# Design review: a minibinder for a DUF2283 domain-containing protein

Target sequence: MKIKYHYDSEVDAIAIEIDIKKSDITIELTEHILVDMTNDGKLAGLEILDASEELSKLFNRAVSKEEMKQLLCEIKPESANGYLLQFESPQKKQKAASVLIPLYQSPLASV

Starting binder: RRYYRPRYRNRQMVIRIDYDEETGIWTVRVAKREGGRLRWREPEEFDAKDYGPSLSKDEIIAQILNYIFNKYLLNQ

Modelled complex:
């Protein structure tokens, strides 16, 4: 899946853009993770708030704002359970992963 | 601080799902933007024990989302 990763250091937020420009609904999975979706169930984008703190939890160490700007990010489908968001710090050769959202069947999808 | 980003910006529908580990209660809130303002509906509560012991939190979230989509996107 092709994505664009952007870290906004002024507000400490990650924005992840996907090629789908339409977003119909937003799911607040936690106070810090917002998932934008189409009403037919396609992932349209993500936003992580308080992102340096959230990433520090994932990496189990402090992550500076400068390191946040250099992270590599990818989203992988995880079979029937949804999407896996993965971050890599190339400077530290360290990966961290989280399961973001279960895959669900939208009633507006053609089934 | 003075360069903050509004949390919900131009989002038209927001679903918030919270789980309380101590009570075992899932709380779901839905907001829809009406007249340029998000209006939050009354929360709905779901007891984790009603889903049975074999479902993971992610599976329960998926069932809650299916419920919400049917209520707000398919049915009126």
């Amino acid at each position: 899946m092709k994505i664009k990763y952007h870290y906004d250091s002024e507000v400490d937020a990650i924005a992840i853009e996907i090629d789908i420009k339409k977003s119909d609904i937003t799911i607040e999975l936690t106070e810090h993770i917002l998932v934008d979706m189409t009403n037919d169930g396609k992932l349209a984008g993500l936003e992580i708030l308080d992102a340096s703190e959230e990433l520090s939890k994932l990496f189990n160490r402090a992550v500076s704002k400068e390191e946040m700007k250099q992270l590599l990010c990818e989203i992988k489908p995880e079979s029937a359970n949804g999407y896996l968001l993965q971050f890599e710090s190339p400077q530290k050769k360290q990966k961290a992963a989280s399961v973001l959202i279960p895959l669900y069947q939208s009633p507006l999808a053609s089934v | 601080r003075r360069y903050y980003r509004p949390r919900y910006r131009n989002r038209q529908m927001v679903i918030r799902i919270d789980y309380d580990e101590e009570t075992g209660i899932w709380t779901v809130r839905v907001a829809k933007r009406e007249g340029g303002r998000l209006r939050w509906r009354e929360p709905e509560e779901f007891d984790a024990k009603d889903y049975g012991p074999s479902l993971s939190k992610d599976e329960i979230i998926a069932q809650i989302l299916n419920y919400i989509f049917n209520k707000y996107l398919l049915n009126q």

All structures and binding effects described here came from computation, and none was measured.

## Candidate 1: R1N + D58N

Neither binder R1, at the N-terminus, nor D58, in the helix, had a steady target contact. With both changed to asparagine, predicted binding was stronger, and this candidate became the reference. N1 stayed free, while N58 packed against target P102. A neutral amide may suit that nonpolar ring better than a carboxylate, though the edits were not tested apart.

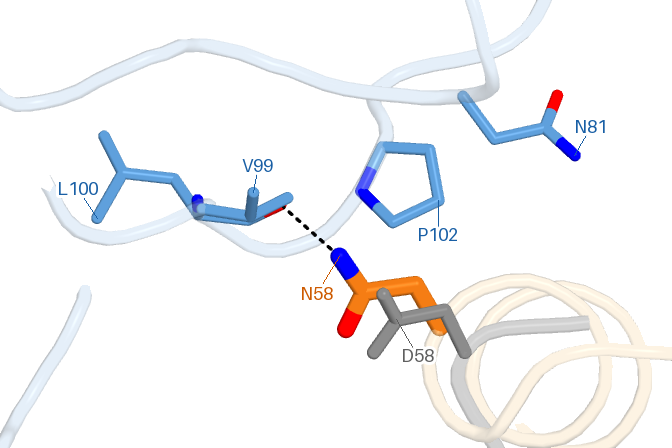
D58N near target L100 and P102, with the old side chain gray, the new one orange and target residues blue. Each close-up shows one of several predicted models, with close polar atoms joined by dashes; some don't hold up in repeat predictions, and the text doesn't count them.

## Candidate 2: R11A + L65N

Binder loop residue R11 packed on and hydrogen-bonded to target T26 and formed salt bridges with D36 and E47. In the binder's helix, L65 lay against target I27. The edits brought a large predicted loss, and the binder could no longer be placed reliably. Either removing the charge pairing or putting a polar group against a greasy surface could have been responsible.

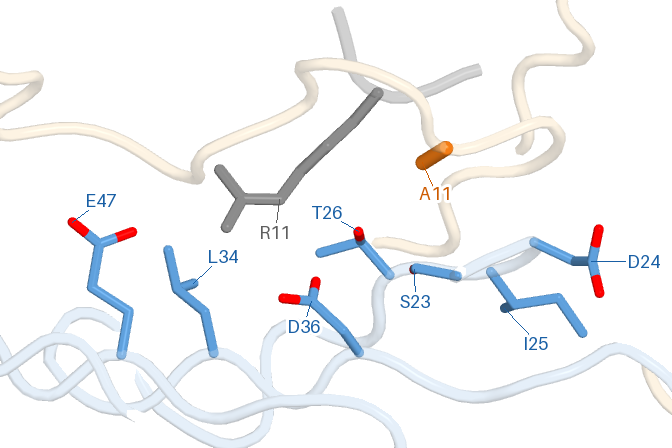
R11A with target T26, D36 and E47.

## Candidate 3: R7Y + E59A

Binder loop residue R7 formed a salt bridge with target E28, hydrogen-bonded to the E31 backbone and lay against E31 and L49. Helix residue E59 only grazed target N81. The pair was computed to be unfavorable. Y7 packed on target V11, E47 and L49, and A59 had no lasting contact. Aromatic packing apparently could not replace arginine's polar bonds, although E59A may have contributed.

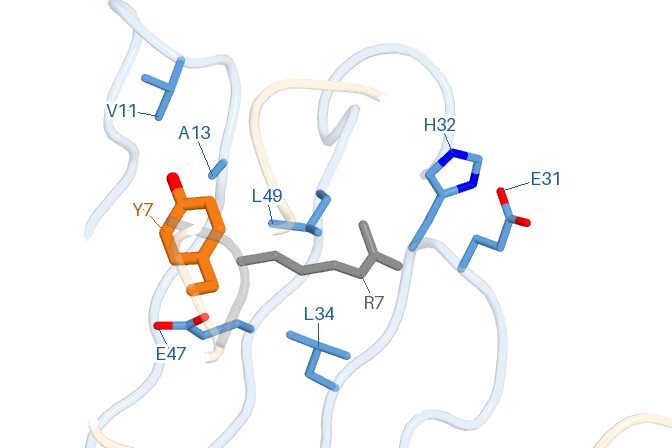
R7Y with target V11, E31, E47 and L49.

## Candidate 4: R11H + L74F

Binder R11 bridged target D36 and E47, while L74, at the helix end, brushed target P107 and L108. Predicted binding was reduced. The binder shifted, with H11 contacting target S23 through T26 and F74 meeting target Y104. Histidine is shorter than arginine and mostly neutral, and the missing salt bridges probably outweighed new backbone bonds to target D24.

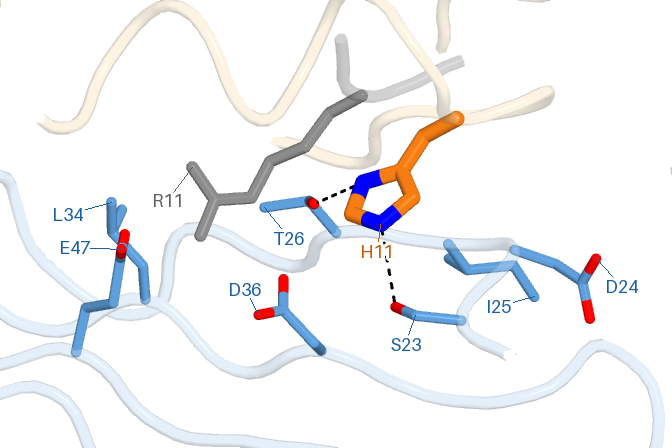
R11H with target S23, T26, D36 and E47.

## Candidate 5: R5Y + Q12K

In the binder's loop, R5 formed a salt bridge with target E47, and Q12 lightly touched target D24. Predicted binding was essentially unchanged, so the reference was kept. Y5 hydrogen-bonded to target E47 and packed on V11, A13 and L49, plausibly making up for the salt bridge. K12 sat near the like-charged target K22, which could have masked a benefit.

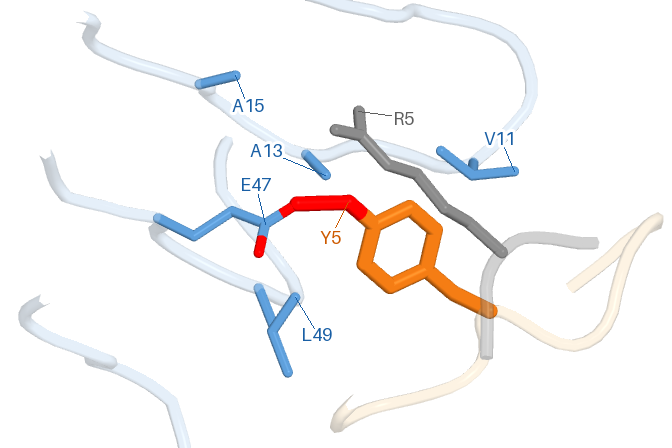
R5Y with target V11, A13, E47 and L49.

## Candidate 6: Y3R + F69A

Binder loop residue Y3 skimmed target E10 and V11, and helix residue F69 packed on target N39, P107 and L108. These edits were expected to help, and both were carried into the new reference. R3 only grazed target V11, A69 still touched target P107, and binder N66 gained a hydrogen bond to the target Q105 backbone. Less bulk may have let the helix settle, or the added charge may have suited the acidic target.

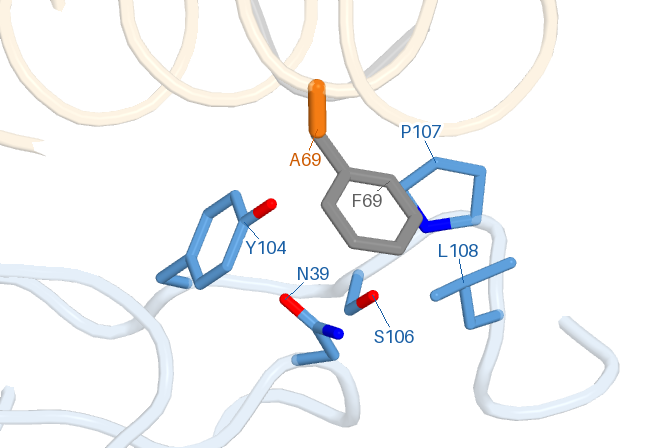
F69A with target N39, P107 and L108.

## Candidate 7: R11H + I15A + N70G + L74E

Binder R11 held its salt bridges, and strand residue I15 made backbone bonds with target T26 and E28. In the helix, N70 touched target P107, and L74 touched P107 and L108. Predicted binding was much weaker. H11 hydrogen-bonded to target T26 and D36 without salt bridges, A15 kept the backbone pairing, and G70 and E74 lost contact. Charge pairing and packing probably both suffered, and glycine also tends to destabilize helices.

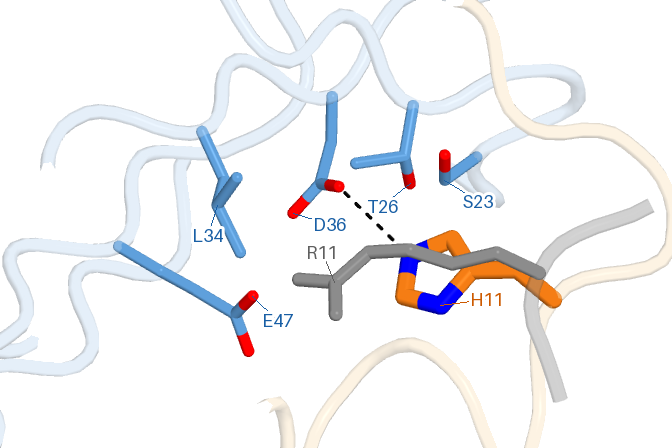
R11H with target T26, D36 and E47.

## Candidate 8: R2W + M13L

Binder loop residue R2 just reached target V11. On the binder's strand, M13 packed on target I25 and paired with the T26 backbone. The result was a large predicted loss. W2 found no partner, and L13 kept methionine's contacts, but the binder moved. Its I17 lost backbone pairing with target E28, and its I61 left target P102. Leucine's branching may have disturbed the fit, but the local contacts did not identify a cause.

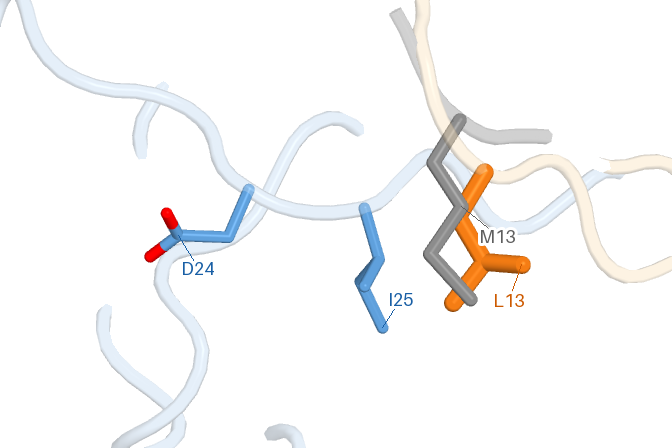
M13L with target D24 and I25.

## Candidate 9: Y8R + L65V

Binder loop residue Y8 hydrogen-bonded to target E28, and L65 packed on target I27 and Y104. The edits were expected to hurt. R8 made no steady contact despite the acid nearby. V65 kept leucine's partners, but the pose shifted, pulling binder N58 off target P102 and A69 off P107. The lost hydrogen bond and valine's shorter reach were both plausible causes.

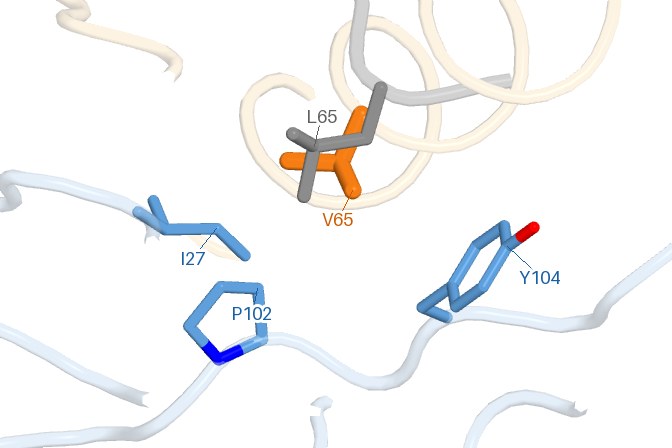
L65V with target I27, P102 and Y104.

## Candidate 10: R2E + I15H

Binder R2 was in glancing contact with target V11, and I15 paired with the backbone of target T26 and E28. Predicted binding was weaker. E2 had no stable contact. H15 kept the pairing, added a hydrogen bond to the target T26 backbone and packed on I25 and I27, but binder I17 lost its pairing with target E28. A polar ring may fit poorly against isoleucines, and the charge reversal may also have mattered.

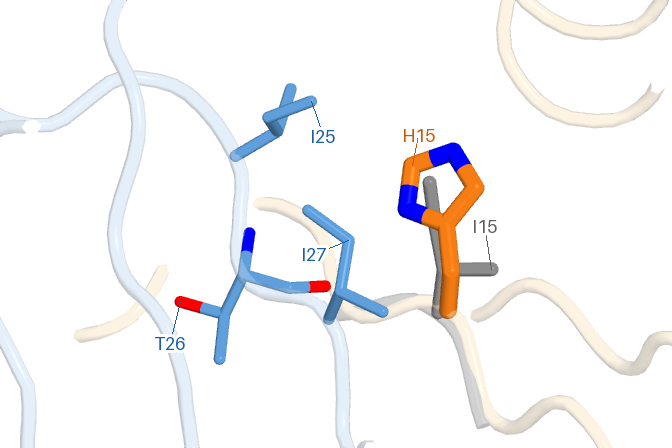
I15H with target I25, T26 and I27.

## Candidate 11: R2E + R3Q + R9E + R11H

In the binder's loop, R2 and R3 grazed target V11, R9 was free, and R11 bridged target D36 and E47. This set was computed to be strongly unfavorable. E2, Q3 and E9 made no steady contacts, and H11 lay along target S23 to T26 without salt bridges. Stripping so much positive charge likely weakened attraction to the target's acidic face.

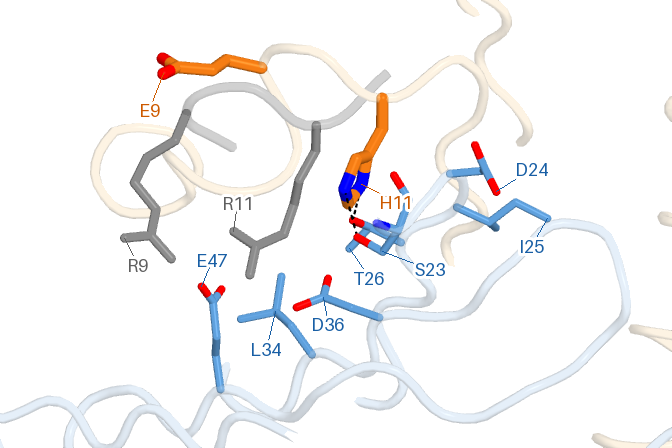
R11H and R9E with target S23, T26, D36 and E47.

## Candidate 12: Q12D + R16W + N66S + N70Y

Binder Q12 brushed target D24, and strand residue R16 packed on target E28 and formed a salt bridge with it. In the helix, N66 hydrogen-bonded to the target Q105 backbone, and N70 touched target P107. Predicted binding improved, and the reference took on all four edits.

D12 had no steady contact, W16 lay on target E28, S66 kept the hydrogen bond, and Y70 packed on target P107. Binder I15 now packed on target I25 and I27, and binder I61 reached target L29. Better nonpolar packing, including a favorable aromatic–proline pairing, may explain the result, though no edit could be credited alone.

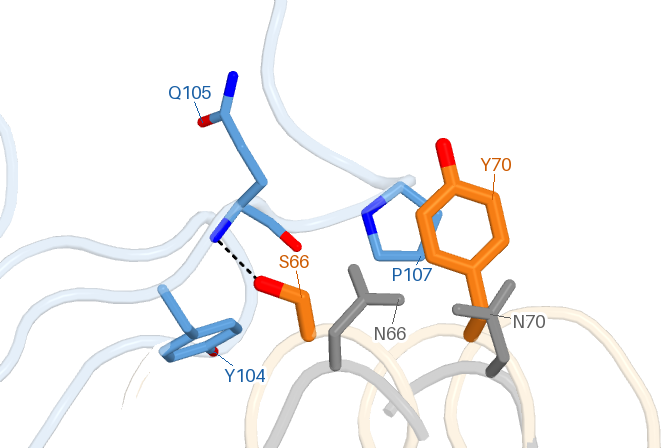
N66S and N70Y with target Y104, Q105 and P107.

## Candidate 13: M13L + E59D

Binder M13 rested on target I25 and paired with the T26 backbone, while E59 had no steady contact. Predicted binding fell sharply. L13 kept the backbone pairing but left target I25, and D59 stayed free. Binder I15, N58 and I61 also lost some packing. As in candidate 8, leucine may have fitted less well than flexible methionine, though aspartate's poor helix propensity could also have counted.

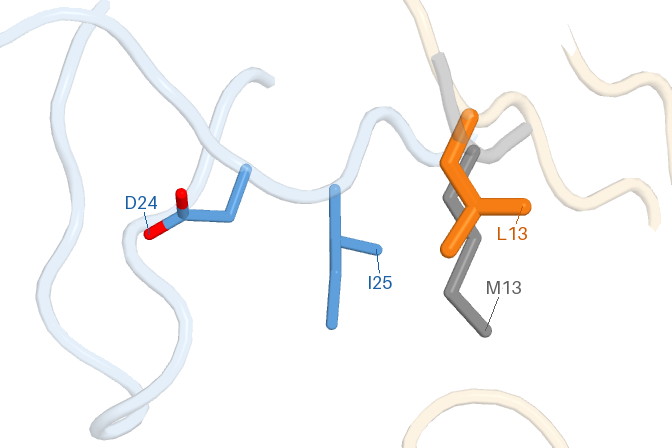
M13L with target D24 and I25.

## Candidate 14: R2W + E59D

Binder R2 lightly touched target E10 and V11, and E59 had no regular partner. A large predicted loss followed. Neither new residue held a contact. Binder L73 left target I25 while A69 regained target P107, which explained little. R2W, M13L and E59D had now scored poorly in every pairing, so no single one accounted for all three results.

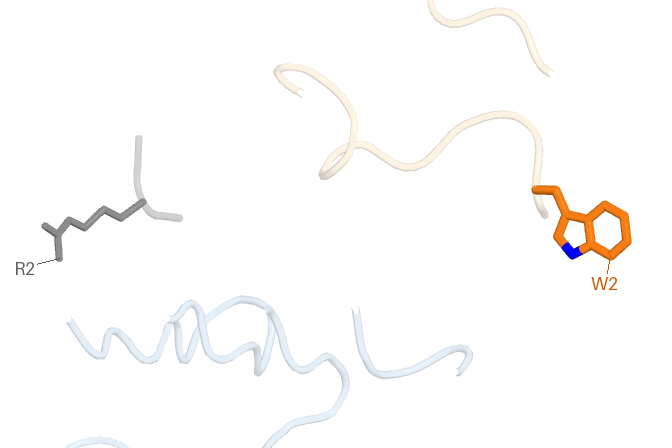
R2W, with the old binder laid onto the new pose and no target residue close enough to draw.

## Candidate 15: I61K + A62L

In the binder's helix, I61 packed on target L29 and P102, and A62 skimmed target P102, L103 and Y104. The pair was expected to hurt badly. K61 barely reached target L29, while L62 packed on P102 and Y104. The binder shifted, and its N58 and L65 lost packing. A charge in this nonpolar patch, crowding by leucine, or both probably unseated the helix.

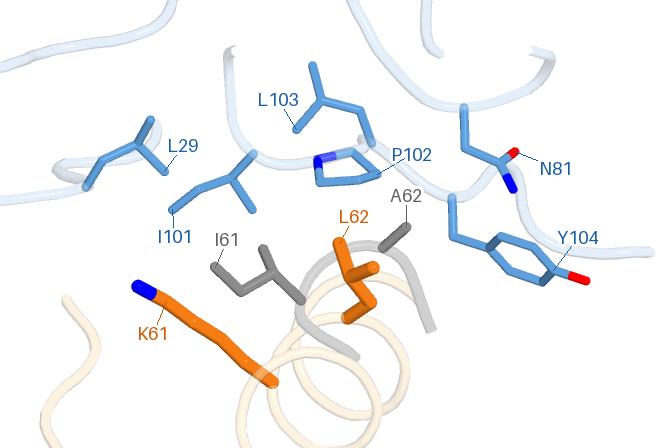
A62L and I61K with target L29, P102 and Y104.

## Candidate 16: W16Y + I61Y

Binder W16 lay on target E28, and I61 sat against target L29 and P102. Predicted binding was greatly reduced. Y16 kept its contact, but Y61 only grazed target I27 and L29, and binder R5 lost its salt bridge with target E47. Position 61 was the likelier cause, since tyrosine, like lysine, failed to reproduce isoleucine's compact packing.

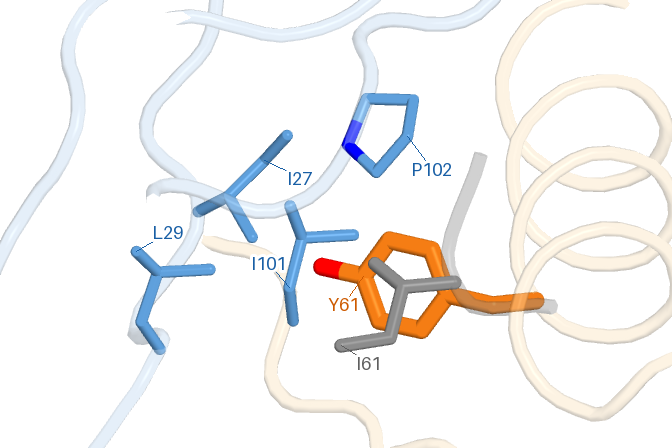
I61Y with target I27, L29 and P102.

## Candidate 17: R7N + I15V + L65A + L73N

Binder R7 bonded to target E28 and E31, and I15 packed on target I25 and I27. In the helix, L65 covered target I27, P102 and Y104, and L73 met target I25, N39 and L108. Together the edits were computed to be highly unfavorable. The pose changed, and only V15 kept its contacts. N7 and A65 made glancing ones, and N73 made none. The shorter side chains probably gave up both polar anchoring and nonpolar burial.

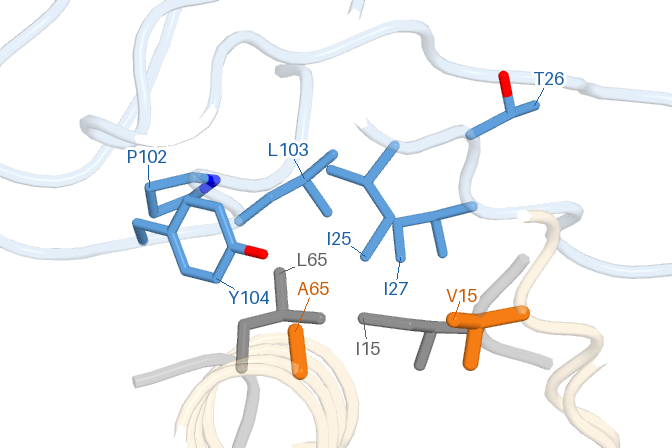
I15V and L65A with target I25, I27, P102 and Y104.

## Candidate 18: R7I + Y8A

Binder R7 and Y8 both bonded to target E28, and R7 also held the target E31 backbone. Predicted binding was far weaker, and no reliable bound arrangement emerged. Neither new side chain can donate a hydrogen bond, so the loop probably lost its hold on target E28.

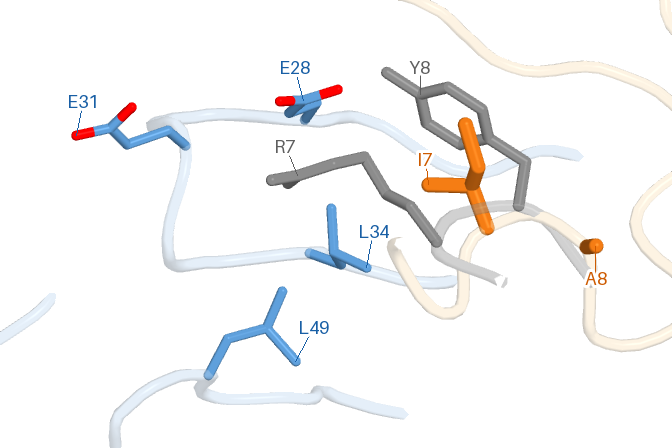
R7I and Y8A with target E28, E31, L34 and L49.

## Candidate 19: A62M + L74Y

Binder A62 sat lightly against target P102 to Y104, and L74 packed on target P107. The edits gave a predicted loss. M62 packed on target N81, P102 and L103, and Y74 stayed on P107. However, binder N58 left target P102 and I61 left L29. As with A62L, added bulk at position 62 may have displaced its neighbors.

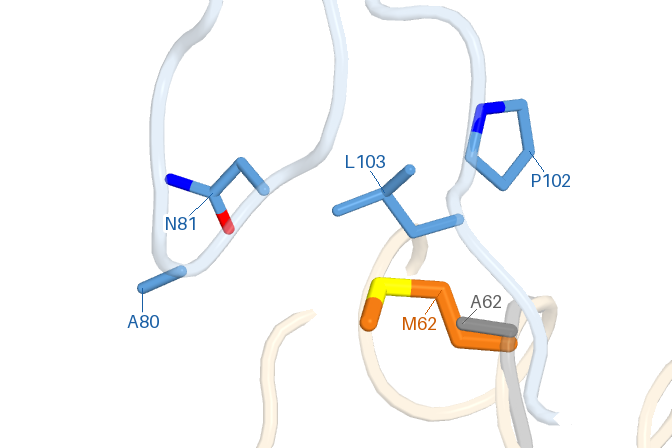
A62M with target N81, P102 and L103.

## The final design

Candidate 12 was the best overall, with predicted binding far stronger than at the start and a confidently modelled interface. It carried R1N + Y3R + Q12D + R16W + D58N + N66S + F69A + N70Y.

Final binder: NRRYRPRYRNRDMVIWIDYDEETGIWTVRVAKREGGRLRWREPEEFDAKDYGPSLSKNEIIAQILSYIAYKYLLNQ

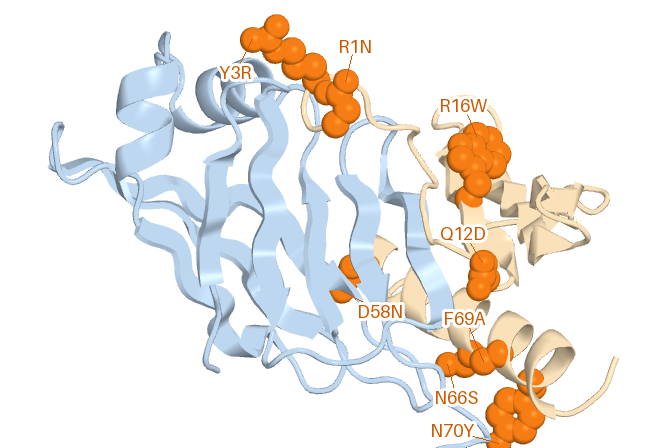
The final complex, with the target pale blue, the binder pale orange and side chains that differ from the start as orange spheres.

## What the target wants from a binder

Most edits were tested in groups, so single-position preferences are inferences. The predictions favored an arginine-rich binder loop against the target's acids. In the final model, binder R11 paired with target D36 and E47, R7 with E28, R5 with E47 and R3 with E10, while Y8 hydrogen-bonded to target E28. Every candidate that replaced R7, Y8 or R11 had weaker predicted binding, whereas tyrosine appeared tolerable at position 5.

They also favored a binder strand paired with the backbone of target T26 and E28, with M13 and I15 covering target I25 and I27. Position 16 did not appear to need a salt bridge and accommodated tryptophan.

On the helix, the predictions favored aliphatic I61, L65, L73 and L74 against the target's nonpolar surface, which included I25, I27, L29, P102, Y104, P107 and L108. The best design also had neutral N58, small residues at 62 and 69, a hydrogen-bond donor at 66 and tyrosine at 70.

The changes to avoid, as predicted, were draining positive charge from the loop, shortening the helix's packing residues or making them polar, and adding bulk at 61 or 62. Even the conservative-looking M13L and E59D, and the peripheral R2W, appeared only alongside large predicted losses.